# Designing a minibinder against phenylalanyl-tRNA synthetase subunit alpha

The target, from Cytophagales phenylalanyl-tRNA synthetase subunit alpha: MMSSKNSFEEVEKLLQEVGAKIEELIAKAAEATGEAQIEIEKKIKDLNLNKESLEKEFQKRKQSFEKSYNENFKNAEPDFLKSRDHVVLAFHHLVQAVKSVFSK

The 76-residue starting binder: MSRRERRAARRYLRRQEERLVRLARENGGSERRVRRHFREVRREFREIEGSEAALLFMKGVGKIMNFALKILKILL

Computed backbone of the complex, before any changes:
Amino acid sequence: MMSSKNSFEEVEKLLQEVGAKIEELIAKAAEATGEAQIEIEKKIKDLNLNKESLEKEFQKRKQSFEKSYNENFKNAEPDFLKSRDHVVLAFHHLVQAVKSVFSK
Amino acid sequence: MSRRERRAARRYLRRQEERLVRLARENGGSERRVRRHFREVRREFREIEGSEAALLFMKGVGKIMNFALKILKILL
């Protein structure tokens, strides 16, 4: 239970990047005028709507994965349990690779 | 995992690595870090290839990649 939560914590960090982007744009909108401000505010609105939709989708995927994960670990053999740390580390690196796409 | 399944999984991971490398190149990210992290993903996958945990991992990879690409479309 705790290890599956850690895996989804990494995906939740990706959603936090969307929130951070929204905060960045709010700050830019406060300093912008005219057409630039309108464009930034439109992007903020679109990002908020997309973030809400993605959060709902994430909760559905999380619930589905946790059900499958718990069923597999409920009756898990010792070798399956030994693999847990490798799975967690693999997911960690997968998320870091995704973050590296937009982070120098 | 069967031998065929392991080959398919390794091929899928390579495809996702190349996709993210291309996106990093196009968006000013770090191709080197993408490749480094995928090297670690493959290293950890090799430790679990022979177990049922590998199938669970690959299902999770698919879900994460699909979701991550939607987030990247928003951020980029």
């Amino acid at each position: 239970m705790m290890s599956s939560k850690n895996s989804f914590e990494e995906v939740e960090k990706l959603l936090q990047e969307v929130g951070a982007k929204i905060e960045e744009l709010i700050a830019k909108a406060a300093e912008a005028t005219g057409e630039a401000q309108i464009e930034i505010e439109k992007k903020i609105k679109d990002l908020n709507l997309n973030k809400e939709s993605l959060e709902k989708e994430f909760q559905k995927r999380k619930q589905s994965f946790e059900k499958s994960y718990n069923e597999n670990f409920k009756n898990a053999e010792p070798d399956f349990l030994k693999s847990r740390d490798h799975v967690v580390l693999a997911f960690h690196h997968l998320v870091q690779a995704v973050k590296s796409v937009f982070s120098k | 995992m069967s031998r065929r399944e392991r080959r398919a999984a390794r091929r899928y991971l390579r495809r996702q690595e190349e996709r993210l490398v291309r996106l990093a190149r196009e968006n000013g990210g770090s191709e080197r870090r993408v490749r480094r992290h995928f090297r670690e993903v493959r290293r950890e996958f090799r430790e679990i290839e022979g177990s049922e945990a590998a199938l669970l991992f690959m299902k999770g990879v698919g879900k994460i990649m699909n979701f991550a690409l939607k987030i990247l479309k928003i951020l980029l």

The site is largely helical. The binder's first two helices lie along the target's C-terminal stretch, from Ser83 to Lys104. Its third helix meets that stretch too, along with target residues such as Val11, Leu15, Leu54 and Phe58. All structures and binding effects here are computed, not measured, and may be mistaken. Each variant is compared with the parent sequence, the best design up to that point.

## The ends of helices 2 and 3

E47A leaves predicted binding about the same. Alanine touches target His86 just as Glu47 does, so the acidic group appears unnecessary. The parent sequence stays.

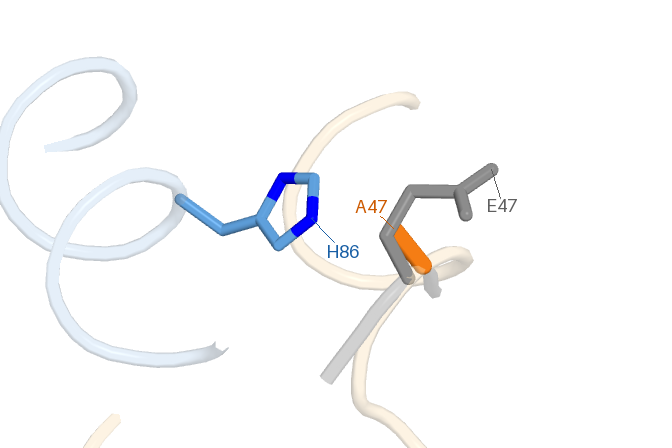
E47A beside target His86, with the old side chain in gray, the new one in orange and target residues in blue. Here and below, any dashes link polar atoms that lie close in one sampled model; the text counts only contacts that most of the models share.

L72Q also makes a comparable predicted binder and is not kept. Binder Leu72 lies against target Val98, Val101 and Phe102. Glutamine keeps Phe102 and trades the valines for Leu14 and Lys99, which may compensate.

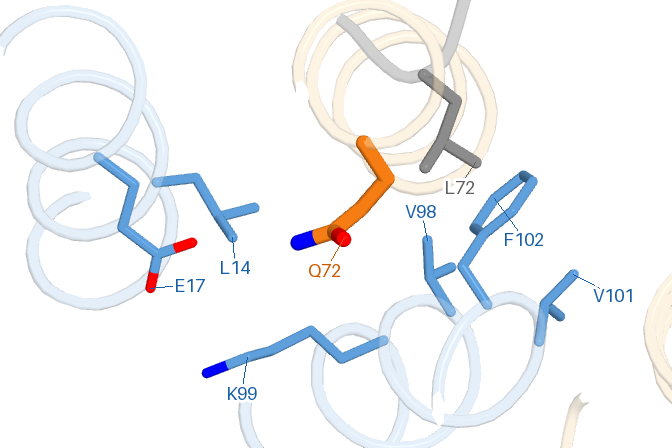
L72Q among target Leu14, Val98, Lys99, Val101 and Phe102.

With E52K, predicted binding hardly moves, and the parent sequence stands. Binder Glu52 rests on target Phe80, whereas lysine only grazes Glu77 and Phe80. Tolerance of a charge reversal suggests a peripheral position.

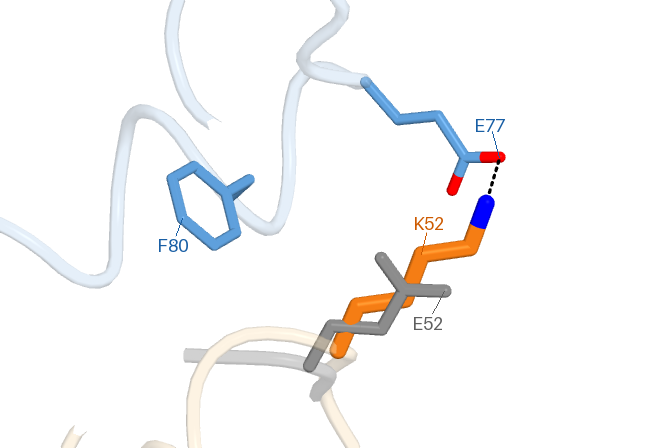
E52K near target Glu77 and Phe80.

## The contact face of helix 3

The double variant L56F/I74L is a better predicted binder and becomes the parent sequence. Binder Leu56 touches target Phe65 and Tyr69, and the larger phenylalanine adds Ser68, Asn72, Phe73 and Val87. At position 74, leucine keeps target Leu47, Asn50 and Leu54 but loses Val18 in this model. Since the mutations arrive together, neither can be given the credit.

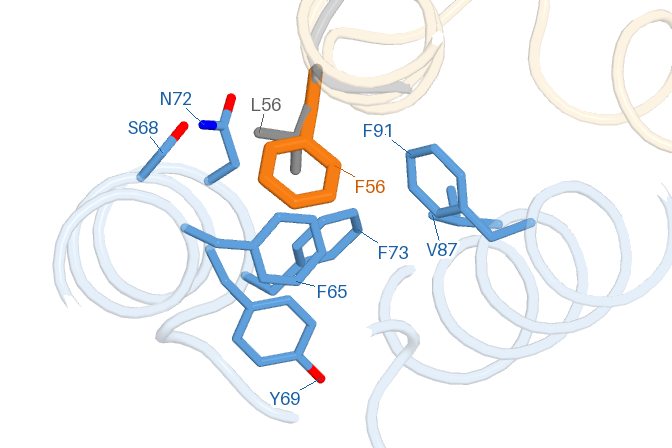
L56F with target Phe65, Ser68, Tyr69, Asn72, Phe73 and Val87.

K63L gives a better predicted binder again and is carried forward. Binder Lys63 makes a backbone hydrogen bond with target Arg61, while leucine nestles against Phe8, Phe58 and Arg61. A nonpolar side chain probably suits the two aromatic rings, and it removes a positive charge beside the arginine.

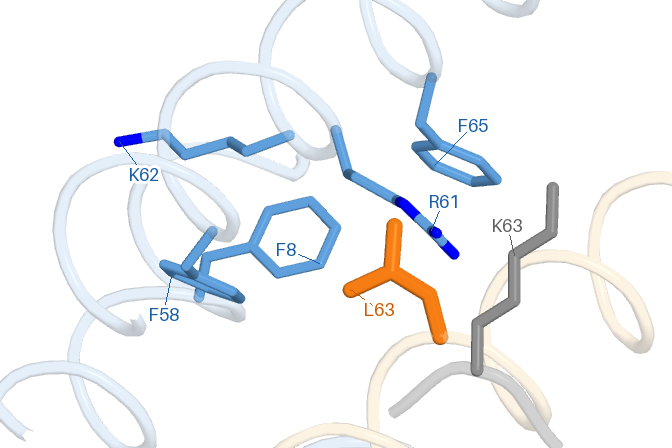
K63L among target Phe8, Phe58, Arg61 and Phe65.

## The His86 edge and the Leu94 patch

E44P is neither a better nor a poorer predicted binder, so binder Glu44 stays. Proline gives up the hydrogen bond to target His86 but still touches His86, Leu89 and Ala90. That bond seems to matter little, although proline generally strains a helix.

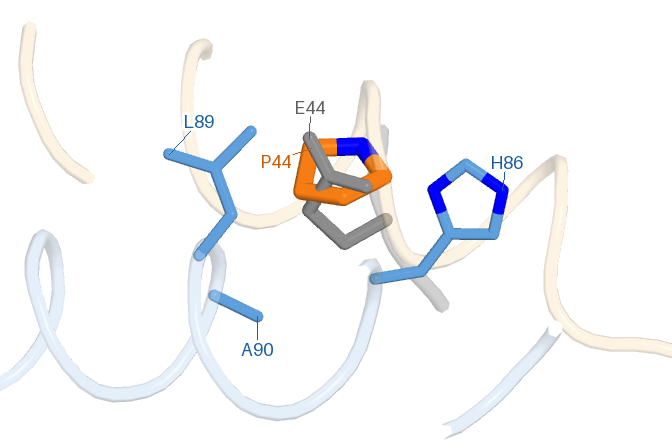
E44P beside target His86, Leu89 and Ala90.

I64Y is a poorer predicted binder and is discarded. Binder Ile64 fits among target Phe8, Val11, Phe91 and Leu94. Tyrosine loses both phenylalanines and reaches Ser7, Val95 and Val98 instead, suggesting that its long ring fits this hydrophobic pocket less well.

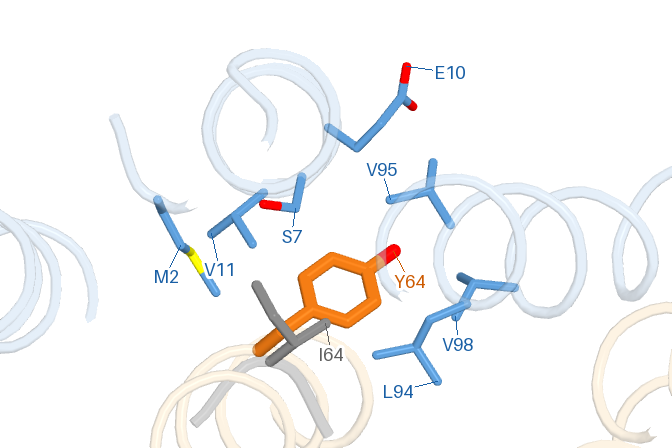
I64Y with target Ser7, Val11, Leu94, Val95 and Val98.

Predicted binding is essentially unchanged for E44A/L76I, and neither mutation is kept. Binder Ala44 retains target His86 and Ala90, without the hydrogen bond or the Leu89 contact. Binder residue 76 only brushes target Phe102, whether it is leucine or isoleucine.

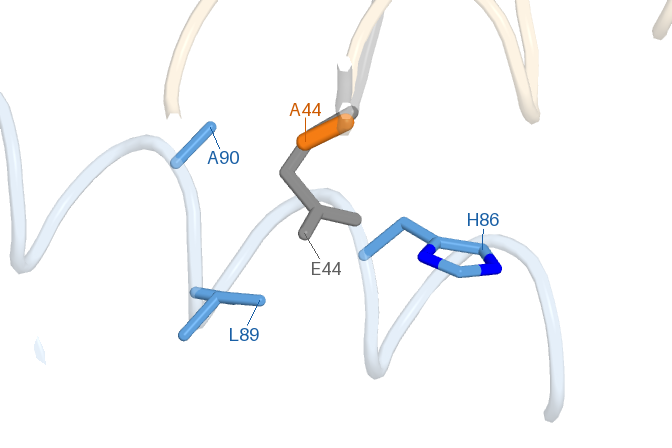
E44A near target His86, Leu89 and Ala90.

The I48R variant is level with the parent sequence as a predicted binder and is set aside. Arginine meets target Ser83 and His86 as isoleucine does, so this polar edge apparently accepts either chemistry.

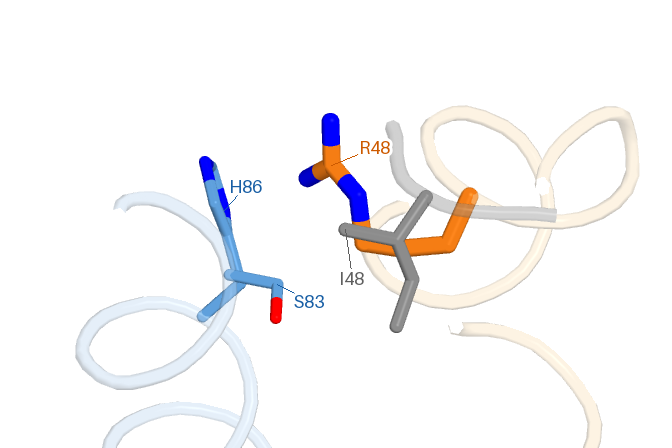
I48R beside target Ser83 and His86.

E44D likewise makes no appreciable difference to predicted binding and is not adopted. The shorter acid keeps the hydrogen bond to target His86, adds one to the backbone of Ala90 and loses Leu89. Binder position 44 thus looks permissive, with or without hydrogen bonds.

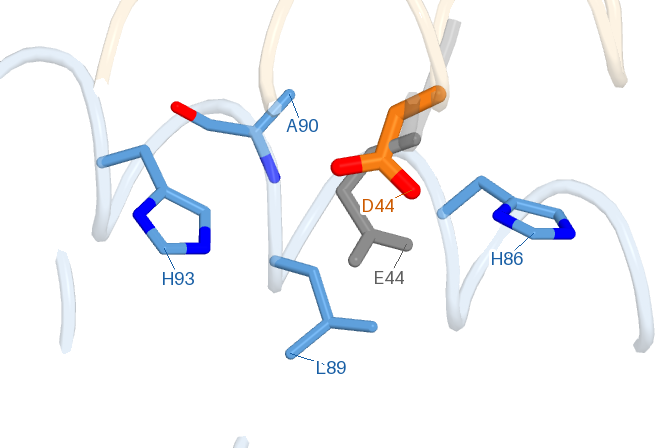
E44D with target His86, Leu89, Ala90 and His93.

## Hydrophobic packing along helices 2 and 3

V41Q/L75Y is a far poorer predicted binder and is dropped. Binder Val41 covers target Ala90, His93 and Leu94, but glutamine keeps only Ala90. Binder Tyr75 preserves leucine's contacts with target Glu17, Val18 and Phe102 and adds packing against Lys21. Lost nonpolar contact at 41 or excess bulk at 75 could be responsible, and this pair cannot separate them.

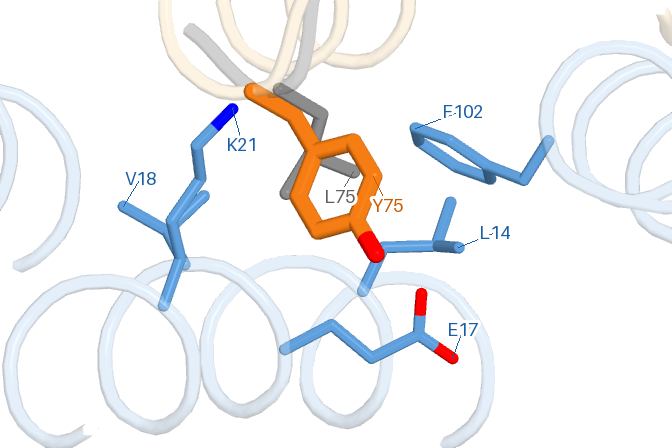
L75Y among target Leu14, Glu17, Val18, Lys21 and Phe102.

L72W makes a poorer predicted binder, so leucine remains. Tryptophan touches target Leu14 and Phe102 but leaves Val98 and Val101. Glutamine lost those valines without penalty, so the ring's bulk is a likelier cause. Nearby, binder Leu75 also loses target Phe102.

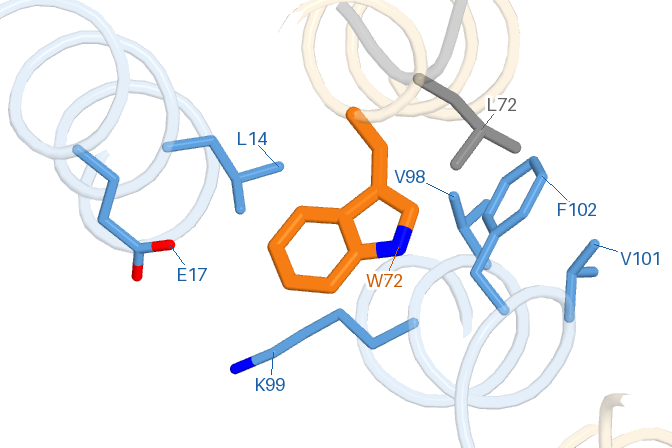
L72W with target Leu14, Val98, Val101 and Phe102.

I64L, too, is a poorer predicted binder and is not kept. Leucine holds target Phe8 and Phe91 but lets go of Val11 and Leu94. Together with the tyrosine result, this suggests that the pocket favors isoleucine's shape, beyond its hydrophobicity.

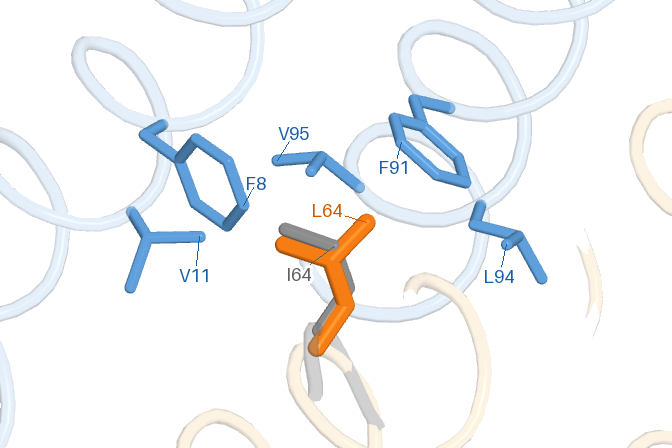
I64L among target Phe8, Val11, Phe91 and Leu94.

F56G is about as good a predicted binder as the parent sequence, which is retained. In the parent model, binder Phe56 lies on target Ser68, Tyr69 and Asn72, while glycine makes only glancing contact with Phe65. The ring appears dispensable, hinting that the earlier paired gain owes more to I74L, though that mutation is never tested alone.

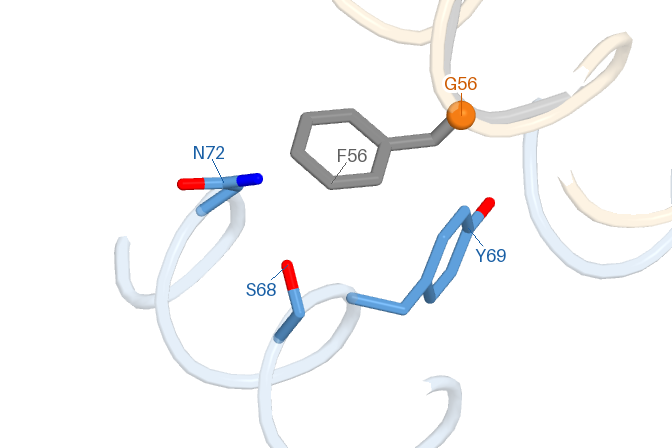
F56G near target Ser68, Tyr69 and Asn72.

F67G yields a much poorer predicted binder and is rejected. Binder Phe67 spans target Leu54, Glu57, Phe58 and Arg61, and glycine keeps no lasting contact. Unlike the ring at 56, this one seems to be an anchor. Glycine may also weaken the middle of the helix.

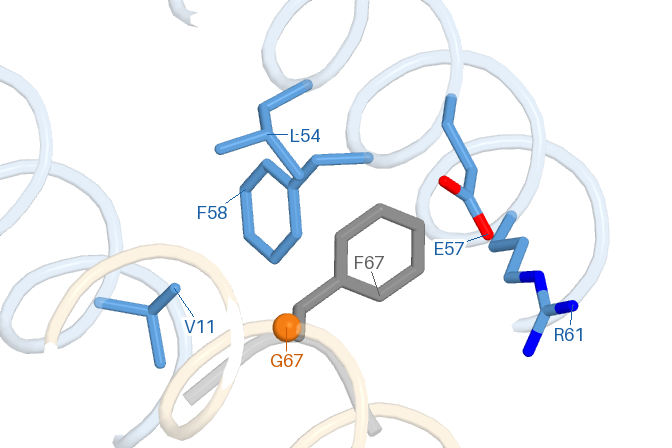
F67G with target Val11, Leu54, Glu57, Phe58 and Arg61.

The A68W variant is a better predicted binder and takes over as the parent sequence. Binder Ala68 reaches only target Val98. Tryptophan keeps that contact and adds Glu10, Val11, Leu14, Val101 and Phe102. Its broad ring probably fills a mostly nonpolar space between the target's N- and C-terminal helices.

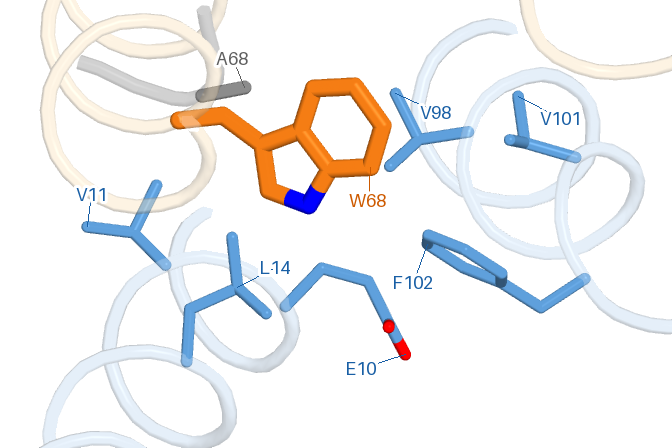
A68W among target Glu10, Val11, Leu14, Val98, Val101 and Phe102.

L72M is a poorer predicted binder than this new parent sequence and is discarded. Leucine and methionine both touch target Leu14 and Phe102. Binder Ile71 loses target Leu54, but the contacts offer no clear explanation.

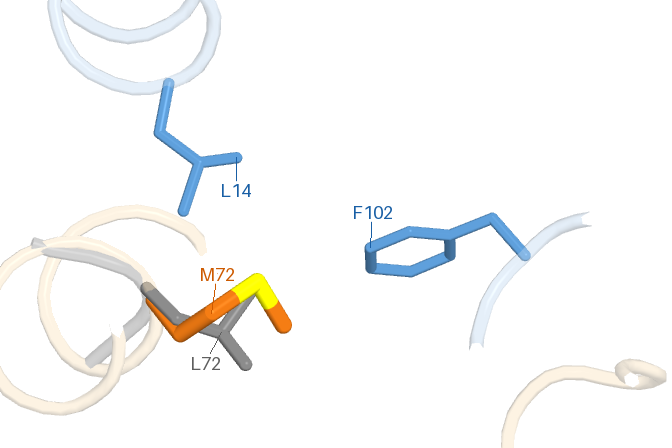
L72M beside target Leu14 and Phe102.

With L74V, the design is a far poorer predicted binder, and leucine stays. In the parent model, binder Leu74 reaches target Val18, Leu47, Asn50 and Leu54. Valine keeps only Leu47 and Asn50, and binder Ile71 again loses Leu54. Valine is probably too short to span the site, and it is also a weaker helix former.

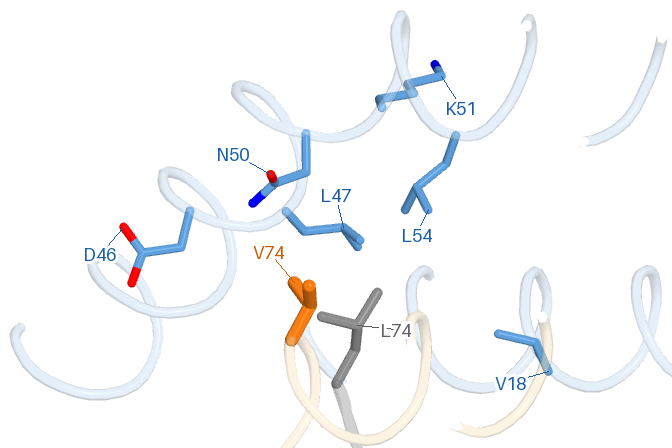
L74V with target Val18, Leu47, Asn50 and Leu54.

## The assembled interface

The best design carries L56F/K63L/A68W/I74L. It is a far better predicted binder than the starting design, and its interface is modelled with confidence.

Its sequence is: MSRRERRAARRYLRRQEERLVRLARENGGSERRVRRHFREVRREFREIEGSEAALFFMKGVGLIMNFWLKILKLLL

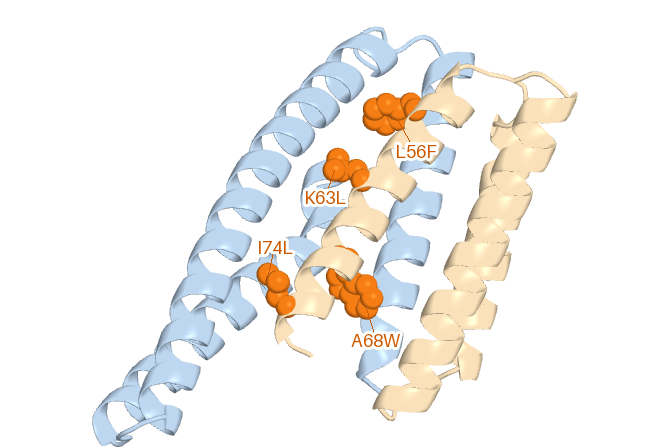
The final complex, with the target in pale blue, the binder in pale orange and side chains that differ from the start as orange spheres.

The predictions favor a well-fitted hydrophobic face on binder helix 3. Position 63 prefers leucine to lysine beside target Phe8 and Arg61, and 64 prefers isoleucine near Phe91 and Leu94. Phenylalanine at 67 covers target Leu54 and Phe58, tryptophan at 68 bridges Leu14 and Val98, and leucine at 74 reaches Val18 and Leu54.

Helix 2 supplies supporting contacts, including hydrogen bonds from binder Arg33 to target Ser100 and from binder His37 to target His93, though neither residue is varied. Binder positions 44, 47, 48, 52, 56 and 76 tolerate the substitutions tried but show no clear gain of their own.

The predictions argue against glycine at binder position 67, valine at 74, leucine or tyrosine at 64, tryptophan or methionine at 72, and the V41Q/L75Y pair. They favor added bulk where there appears to be nonpolar space to fill, as at 68, and keeping the side chain's shape where it already fits, as at 64.